Scientist: The target is ADP-ribosylglycohydrolase from Marinilabiliaceae: MKGAIIGDIIGSAFKTDNTPDTNFQLFKPYSAYTDDTILTLATADSIINQKDQETTLKSWVRAFPKAGYRPAFLEWALSDDSAPYVSKGEGAARRISPIGFAAGSVEEALKEAEKSTKITHNIPERIKAAKAVAASIFICKSAGTKKEIKTFIGQAFDYDFSIKVEDWKNQKITPESDISPVQPALAAFMEASDFEEAIRLAIAIGGPSNTIACITGGLAEAYFKHIPKSITRRALARITPDMQAILTAFDKRYMSYSEQKQEA

The starting minibinder is: MSEPERAIEIGAEAVADWRAAGVNLDDEAALERLEADRKGRLRANGIDDDELADIVNFNLVASKDLSHEQRIEHTRRRYRQVVG

The predicted pose of the binder on its target:
Amino acid sequence: MKGAIIGDIIGSAFKTDNTPDTNFQLFKPYSAYTDDTILTLATADSIINQKDQETTLKSWVRAFPKAGYRPAFLEWALSDDSAPYVSKGEGAARRISPIGFAAGSVEEALKEAEKSTKITHNIPERIKAAKAVAASIFICKSAGTKKEIKTFIGQAFDYDFSIKVEDWKNQKITPESDISPVQPALAAFMEASDFEEAIRLAIAIGGPSNTIACITGGLAEAYFKHIPKSITRRALARITPDMQAILTAFDKRYMSYSEQKQEA
Amino acid sequence: MSEPERAIEIGAEAVADWRAAGVNLDDEAALERLEADRKGRLRANGIDDDELADIVNFNLVASKDLSHEQRIEHTRRRYRQVVG
């Protein structure tokens, strides 16, 4: 599940300039984890340590309150209120990749994505978005093809795969746009031939570049089963040792590709 | 002292100098200039490894939840986890 974290960190440098060409340097001195990384790690922590996910999300946000949360999300996380809080924001799709990797079936991925999303965003469109990402990651993990993902997601969730990366780029979406990051992220993933290209396409779209790249990174990791070691080292040098420990423990339990056999 | 440990120490000294000069480390343009200066210091000390220079950059990351000292200590611990 490190692909989502790597995508967030690389994409974080482009939030103030969302129109780079595809030939940019992946890392800037200010490339950093954001709230997307914190929430992804909290989700993973709840899974590997069998903790209540709401409590775990709030605990991680309280430990890292300055990671860049939307104000309403931060207010909910700092409160004792258990009710789902808002109709706005990207929902759970940006934190959902651990659920896709941990699932034992597509049905489990869908069920756990809904349960996770309802903690913060009990909204049909946000639940649909999280389900689509979790199911796609499970299909990739299970040696599914891009065609199988298009068929499943197109039928189950009515997503339009005819909209390409170039079309998304021409829409000039911004972080303030009311456009789900899931469809641009799927487009970047579908058009990429490796992990690095997937991230570059996700960022070239513009808009909430860290979130689009976070979702794309999870999909690309699951599908390509390889991330260049230089990219991994540079990105993960920007997280704390305790964050790395959660990532390593999760990947050891749930990652079944050749890169997992080489970890030591 | 190993080359990675020297690189971390040189980077920590650069950041300390910048803080003493009152540089705003939340300013992205300032961080680009400070990174260029840090890389220059590494070369002057015989460290000409761009990947190593980038890996020890954690002490310049603008995480507002970590103190400067926490960032340096985390960089040392993390590098030992990866290299050791």

All structures and binding changes here are computational predictions, not experimental observations.

What does E28K/I55V/V82I/V83Y do to the binder?

Colleague: Predicted affinity rises sharply, making this the running best. In helix 4, Ile82 extends valine's contact with target Arg233 to Leu236 and Ala237, and Tyr83 newly reaches Arg233. In helix 3, Val55 trades target Arg233 for Arg234 and keeps Ala237. In helix 2, Lys28 meets target Tyr30, as glutamate does. Fuller nonpolar packing probably helps, though no mutation can take sole credit.

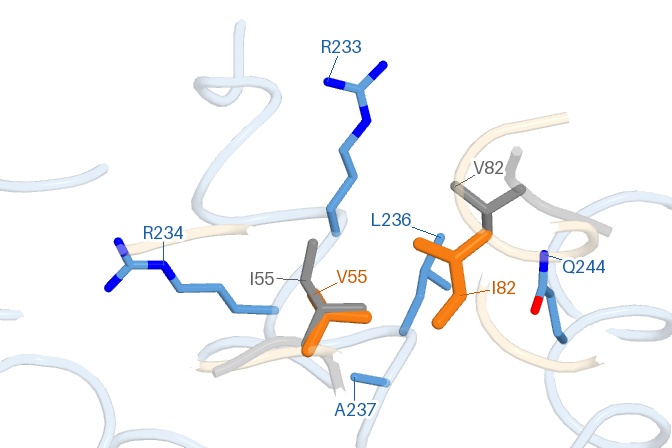
V82I and I55V, with old side chains gray, new ones orange, and target Arg233, Arg234, Leu236 and Ala237 blue. The close-ups each come from a single predicted structure, whose polar contacts are dashed; the text goes by what most predictions agree on, which may be fewer bonds.

Scientist: Building on that, what about L31D/E35I/E51S/F58T?

Colleague: Predicted binding is much weaker. In helix 2, Asp31 loses leucine's contact with target Pro29, and Ile35 cannot hydrogen-bond to target Gln25. In helix 3, Ser51 gives up the salt bridge to target Arg233, while Thr58 retains phenylalanine's partners. Both polar and nonpolar losses may contribute.

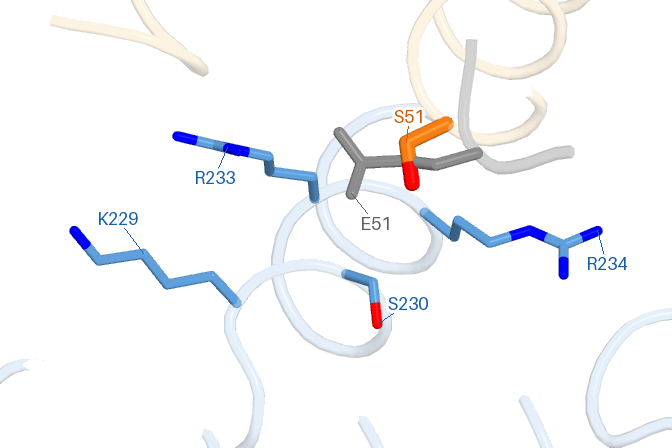
E51S beside target Ser230, Arg233 and Arg234.

Scientist: And E35D/E51S/R78Q/Y83L?

Colleague: Predicted affinity falls steeply. The binder's Arg78, in helix 4, hydrogen-bonds to target Gln244 and the backbones of Leu236 and Ile239; the shorter glutamine keeps only the Ile239 bond. Asp35 loses target Gln25, Ser51 and Leu83 largely let go of target Arg233, and the binder shifts.

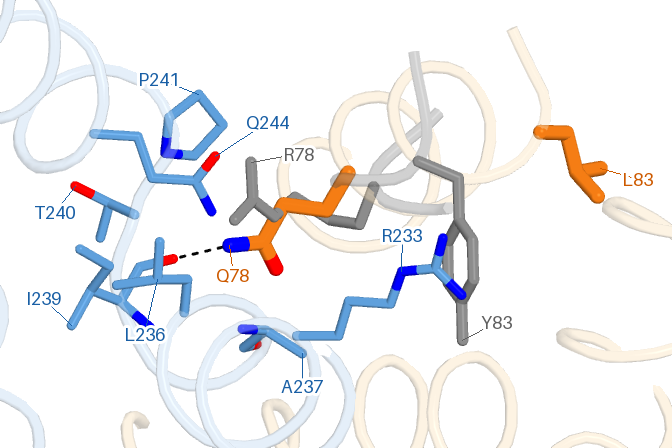
R78Q and Y83L with target Arg233, Leu236, Ile239 and Gln244.

Scientist: How does E32D/E35F/D50E/I82M fare?

Colleague: It is predicted to diminish binding greatly. Met82 loses target Leu236, Phe35 loses the bond to target Gln25, and Asp32, in helix 2, leaves target Pro29. The repositioned binder gains salt bridges from Asp32 to the target's Lys28 and from Glu50, in helix 3, to target Arg234, but these apparently cannot compensate.

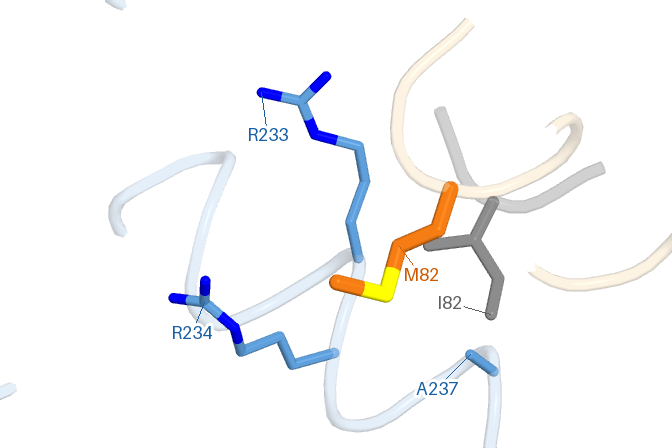
I82M near target Arg233, Arg234 and Ala237, with the old binder overlaid on the new pose.

Scientist: What happens with E9L/W18Y/N59Q/H68F?

Colleague: Predicted affinity decreases markedly. Gln59, in helix 3, loses asparagine's hydrogen bond to the backbone of target Ala237, perhaps because the longer side chain misplaces its amide. Binder positions 9 and 18 in helix 1 and 68 in helix 4 have no lasting target contact either way. The binder moves, so indirect effects are also possible.

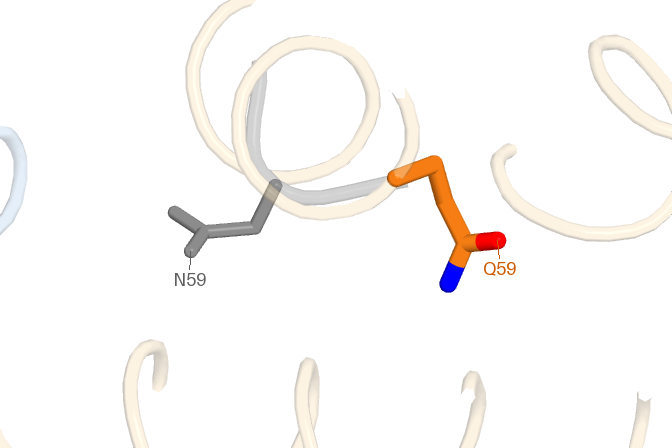
N59Q, with the old binder overlaid on the new pose and no target residue near enough to draw.

Scientist: What about K28M/E32M/E51S/Q81E?

Colleague: This variant is predicted to be strongly deleterious. Both methionines preserve packing against target Tyr30, but Met32 cannot make glutamate's hydrogen bond to it. Ser51 bonds to the backbone of target Ser230 but lacks the Arg233 salt bridge, and Glu81, in helix 4, comes off target Pro241. Packing alone seems a poor substitute for the polar pairings.

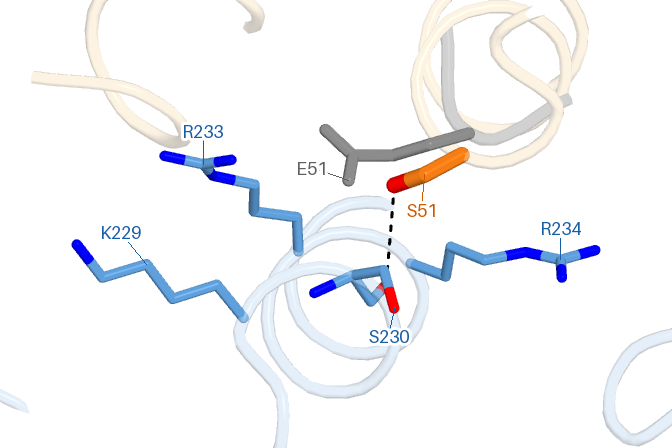
E51S among target Lys229, Ser230, Arg233 and Arg234.

Scientist: And W18Y/D26E/R38L/H68Y?

Colleague: Predicted binding is stronger, and this becomes the running best. These binder positions lie in helix 1, a loop, helix 2 and helix 4, respectively. None holds a target contact before or after, so the contacts do not explain the gain.

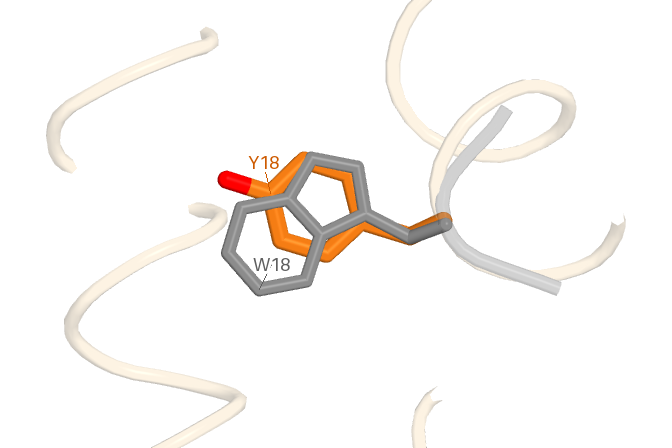
W18Y, with no target residue close enough to show.

Scientist: From there, what does K28Q/E51D/V55A/Y83A do?

Colleague: Predicted affinity falls substantially. Ala55 loses valine's packing against target Arg234 and Ala237, Ala83 no longer reaches target Arg233, and the binder shifts. Gln28 still meets target Tyr30, while Asp51 keeps the salt bridge but loses target Ser230. The shortened side chains probably leave this patch underfilled.

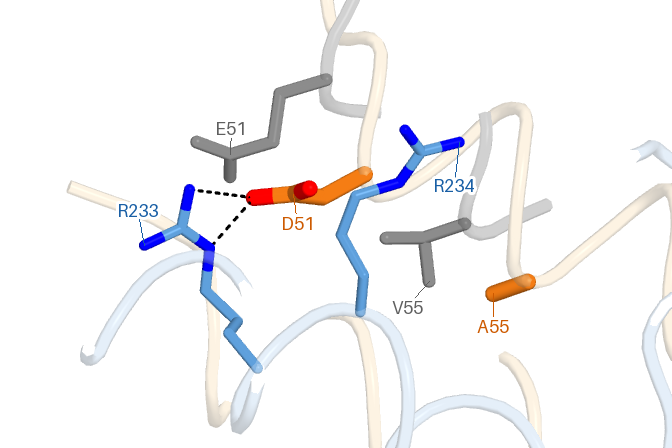
E51D and V55A by target Arg233 and Arg234, with the old binder superimposed on the new pose.

Scientist: How about K28F/E32R/N57H/R78P?

Colleague: Predicted binding is far weaker. The variant cannot be placed reliably, so its contacts are unknown. Proline cannot supply the hydrogen bonds of binder Arg78 and may distort helix 4, while Arg32 reverses a charge beside target Tyr30. Any effect of Phe28, or of His57 in helix 3, is inseparable from these.

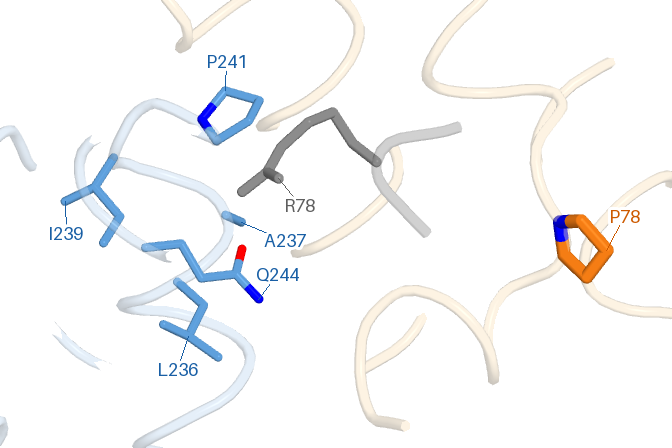
R78P overlaid on the earlier pose, with target Leu236, Ile239, Pro241 and Gln244.

Scientist: What comes of L38R/V55I/I82V/Y83V?

Colleague: These reversions are predicted to diminish binding severely. Val82 and Val83 make no lasting contact where their larger predecessors cover target Arg233, Leu236 and Ala237. Ile55 only grazes target Ala237, and binder position 38 remains out of contact. Since binder Lys28 is retained, this supports packing as a source of the first variant's gain.

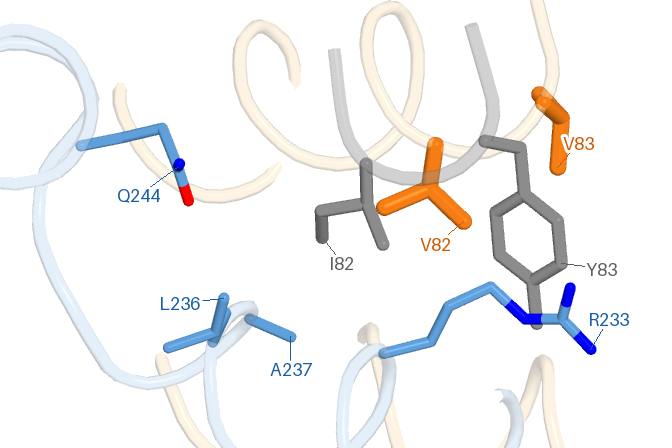
I82V and Y83V facing target Arg233, Leu236 and Ala237.

Scientist: And K28F/E35K/E51K/V55I?

Colleague: Predicted affinity decreases sharply, and no dependable arrangement emerges. In the running best, Glu35 bonds to target Gln25 and Glu51 pairs with target Arg233. Lys51 would put a positive charge by that arginine, so repulsion is plausible, though the other mutations may contribute.

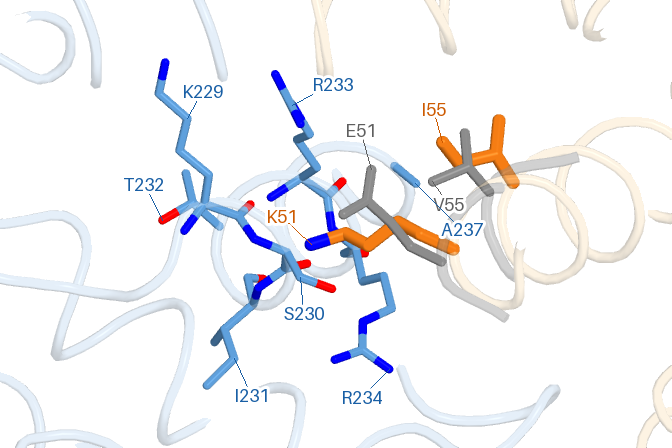
E51K and V55I overlaid on the earlier pose, near target Ser230, Arg233, Arg234 and Ala237.

Scientist: What is the effect of E51V/F58Y/R78I/Q81E?

Colleague: It is predicted to be highly deleterious. Val51 and Ile78 touch target Arg234 and Ala237, respectively, but their hydrocarbon side chains cannot reproduce the former polar bonds. Tyr58 keeps target Arg238 but loses Ala237, and Glu81 disengages. The binder shifts, also losing packing through Ile82 and Tyr83.

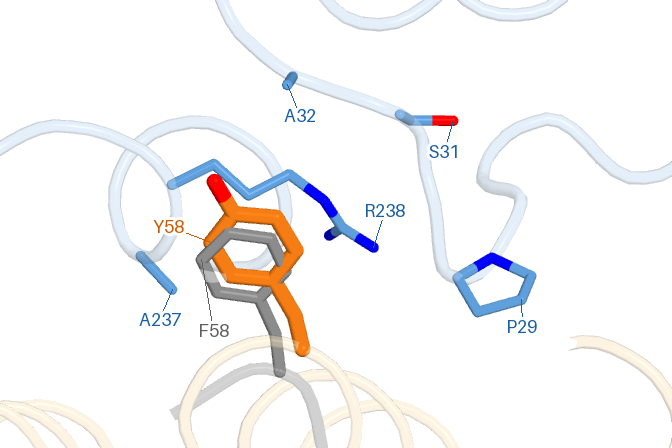
F58Y with target Pro29, Ser31, Ala237 and Arg238.

Scientist: How does K28R/E32K/E35I/F58E compare?

Colleague: Predicted binding is much weaker, with a placement too uncertain to read contacts from. The binder gives up the glutamates that bond to target Tyr30 and Gln25, and the ring lying against target Ala237 and Arg238. Disturbing both patches together is a likely cause.

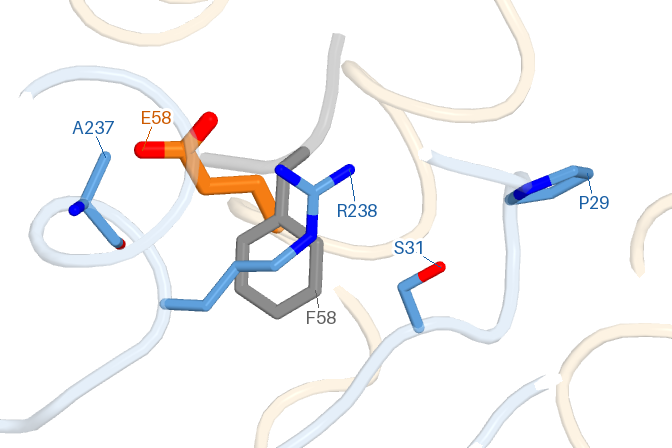
F58E near target Pro29, Ser31, Ala237 and Arg238.

Scientist: What about K28E/L31H/E35D/R78K?

Colleague: Predicted affinity falls a long way. Glu28 and His31 retain contact with target Tyr30 and Pro29, respectively, but the shorter Asp35 misses target Gln25. Lys78 keeps the backbone bonds and touches target Ala237, yet loses Pro241 and Gln244, suggesting that arginine's broad, branched tip matters. Much survives, and binder Asn59 gains a bond to the target backbone, so the contacts only partly explain so large a fall.

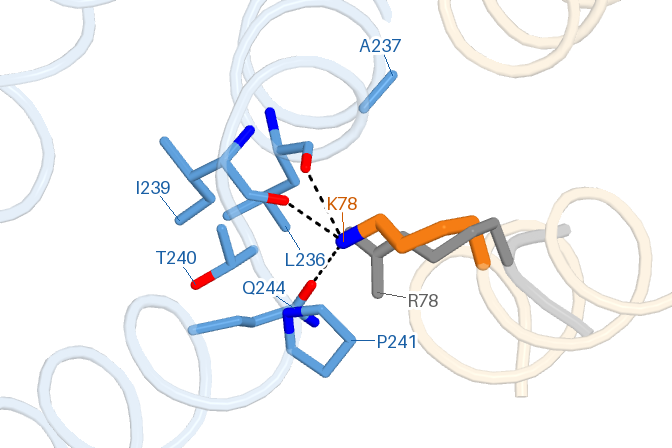
R78K beside target Leu236, Ile239, Pro241 and Gln244.

Scientist: Which design is best overall?

Colleague: The one combining E28K/I55V/V82I/V83Y with W18Y/D26E/R38L/H68Y. Its interface is confidently modelled, and its predicted binding is far stronger than the starting design's: MSEPERAIEIGAEAVADYRAAGVNLEDKAALERLEADLKGRLRANGIDDDELADVVNFNLVASKDLSYEQRIEHTRRRYRQIYG

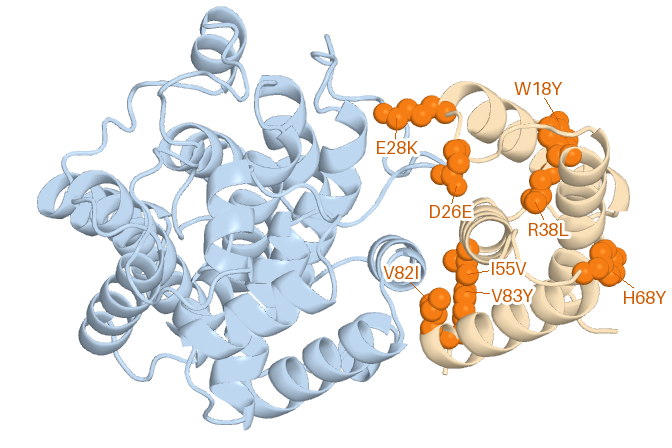
The final complex, with the target pale blue, the binder pale orange and side chains that differ from the start as orange spheres.

Scientist: So what does this target want from a binder?

Colleague: The predictions favor close packing around target Ala237 and the neighboring arginines, supplied by binder Val55, Phe58, Ile82 and Tyr83. Fit seems to matter more than bulk, since valine is favored at 55 and isoleucine at 82.

They also favor long polar side chains on the binder: Glu51 for target Ser230 and Arg233, Arg78 for the backbones of target Leu236 and Ile239, and both Arg78 and Gln81 for target Pro241 and Gln244. Binder Asp54 adds a salt bridge to target Arg238. At the target's Pro29 and Tyr30 loop, binder Lys28 and Leu31 provide packing, while Glu32 and Glu35 hydrogen-bond to target Tyr30 and Gln25.

Because the mutations come in groups, these preferences are inferences. The predictions argue against shortening, neutralizing or reversing the charge of those glutamates, replacing Arg78 even with lysine, or trimming the nonpolar side chains that cover target Arg233 and Ala237.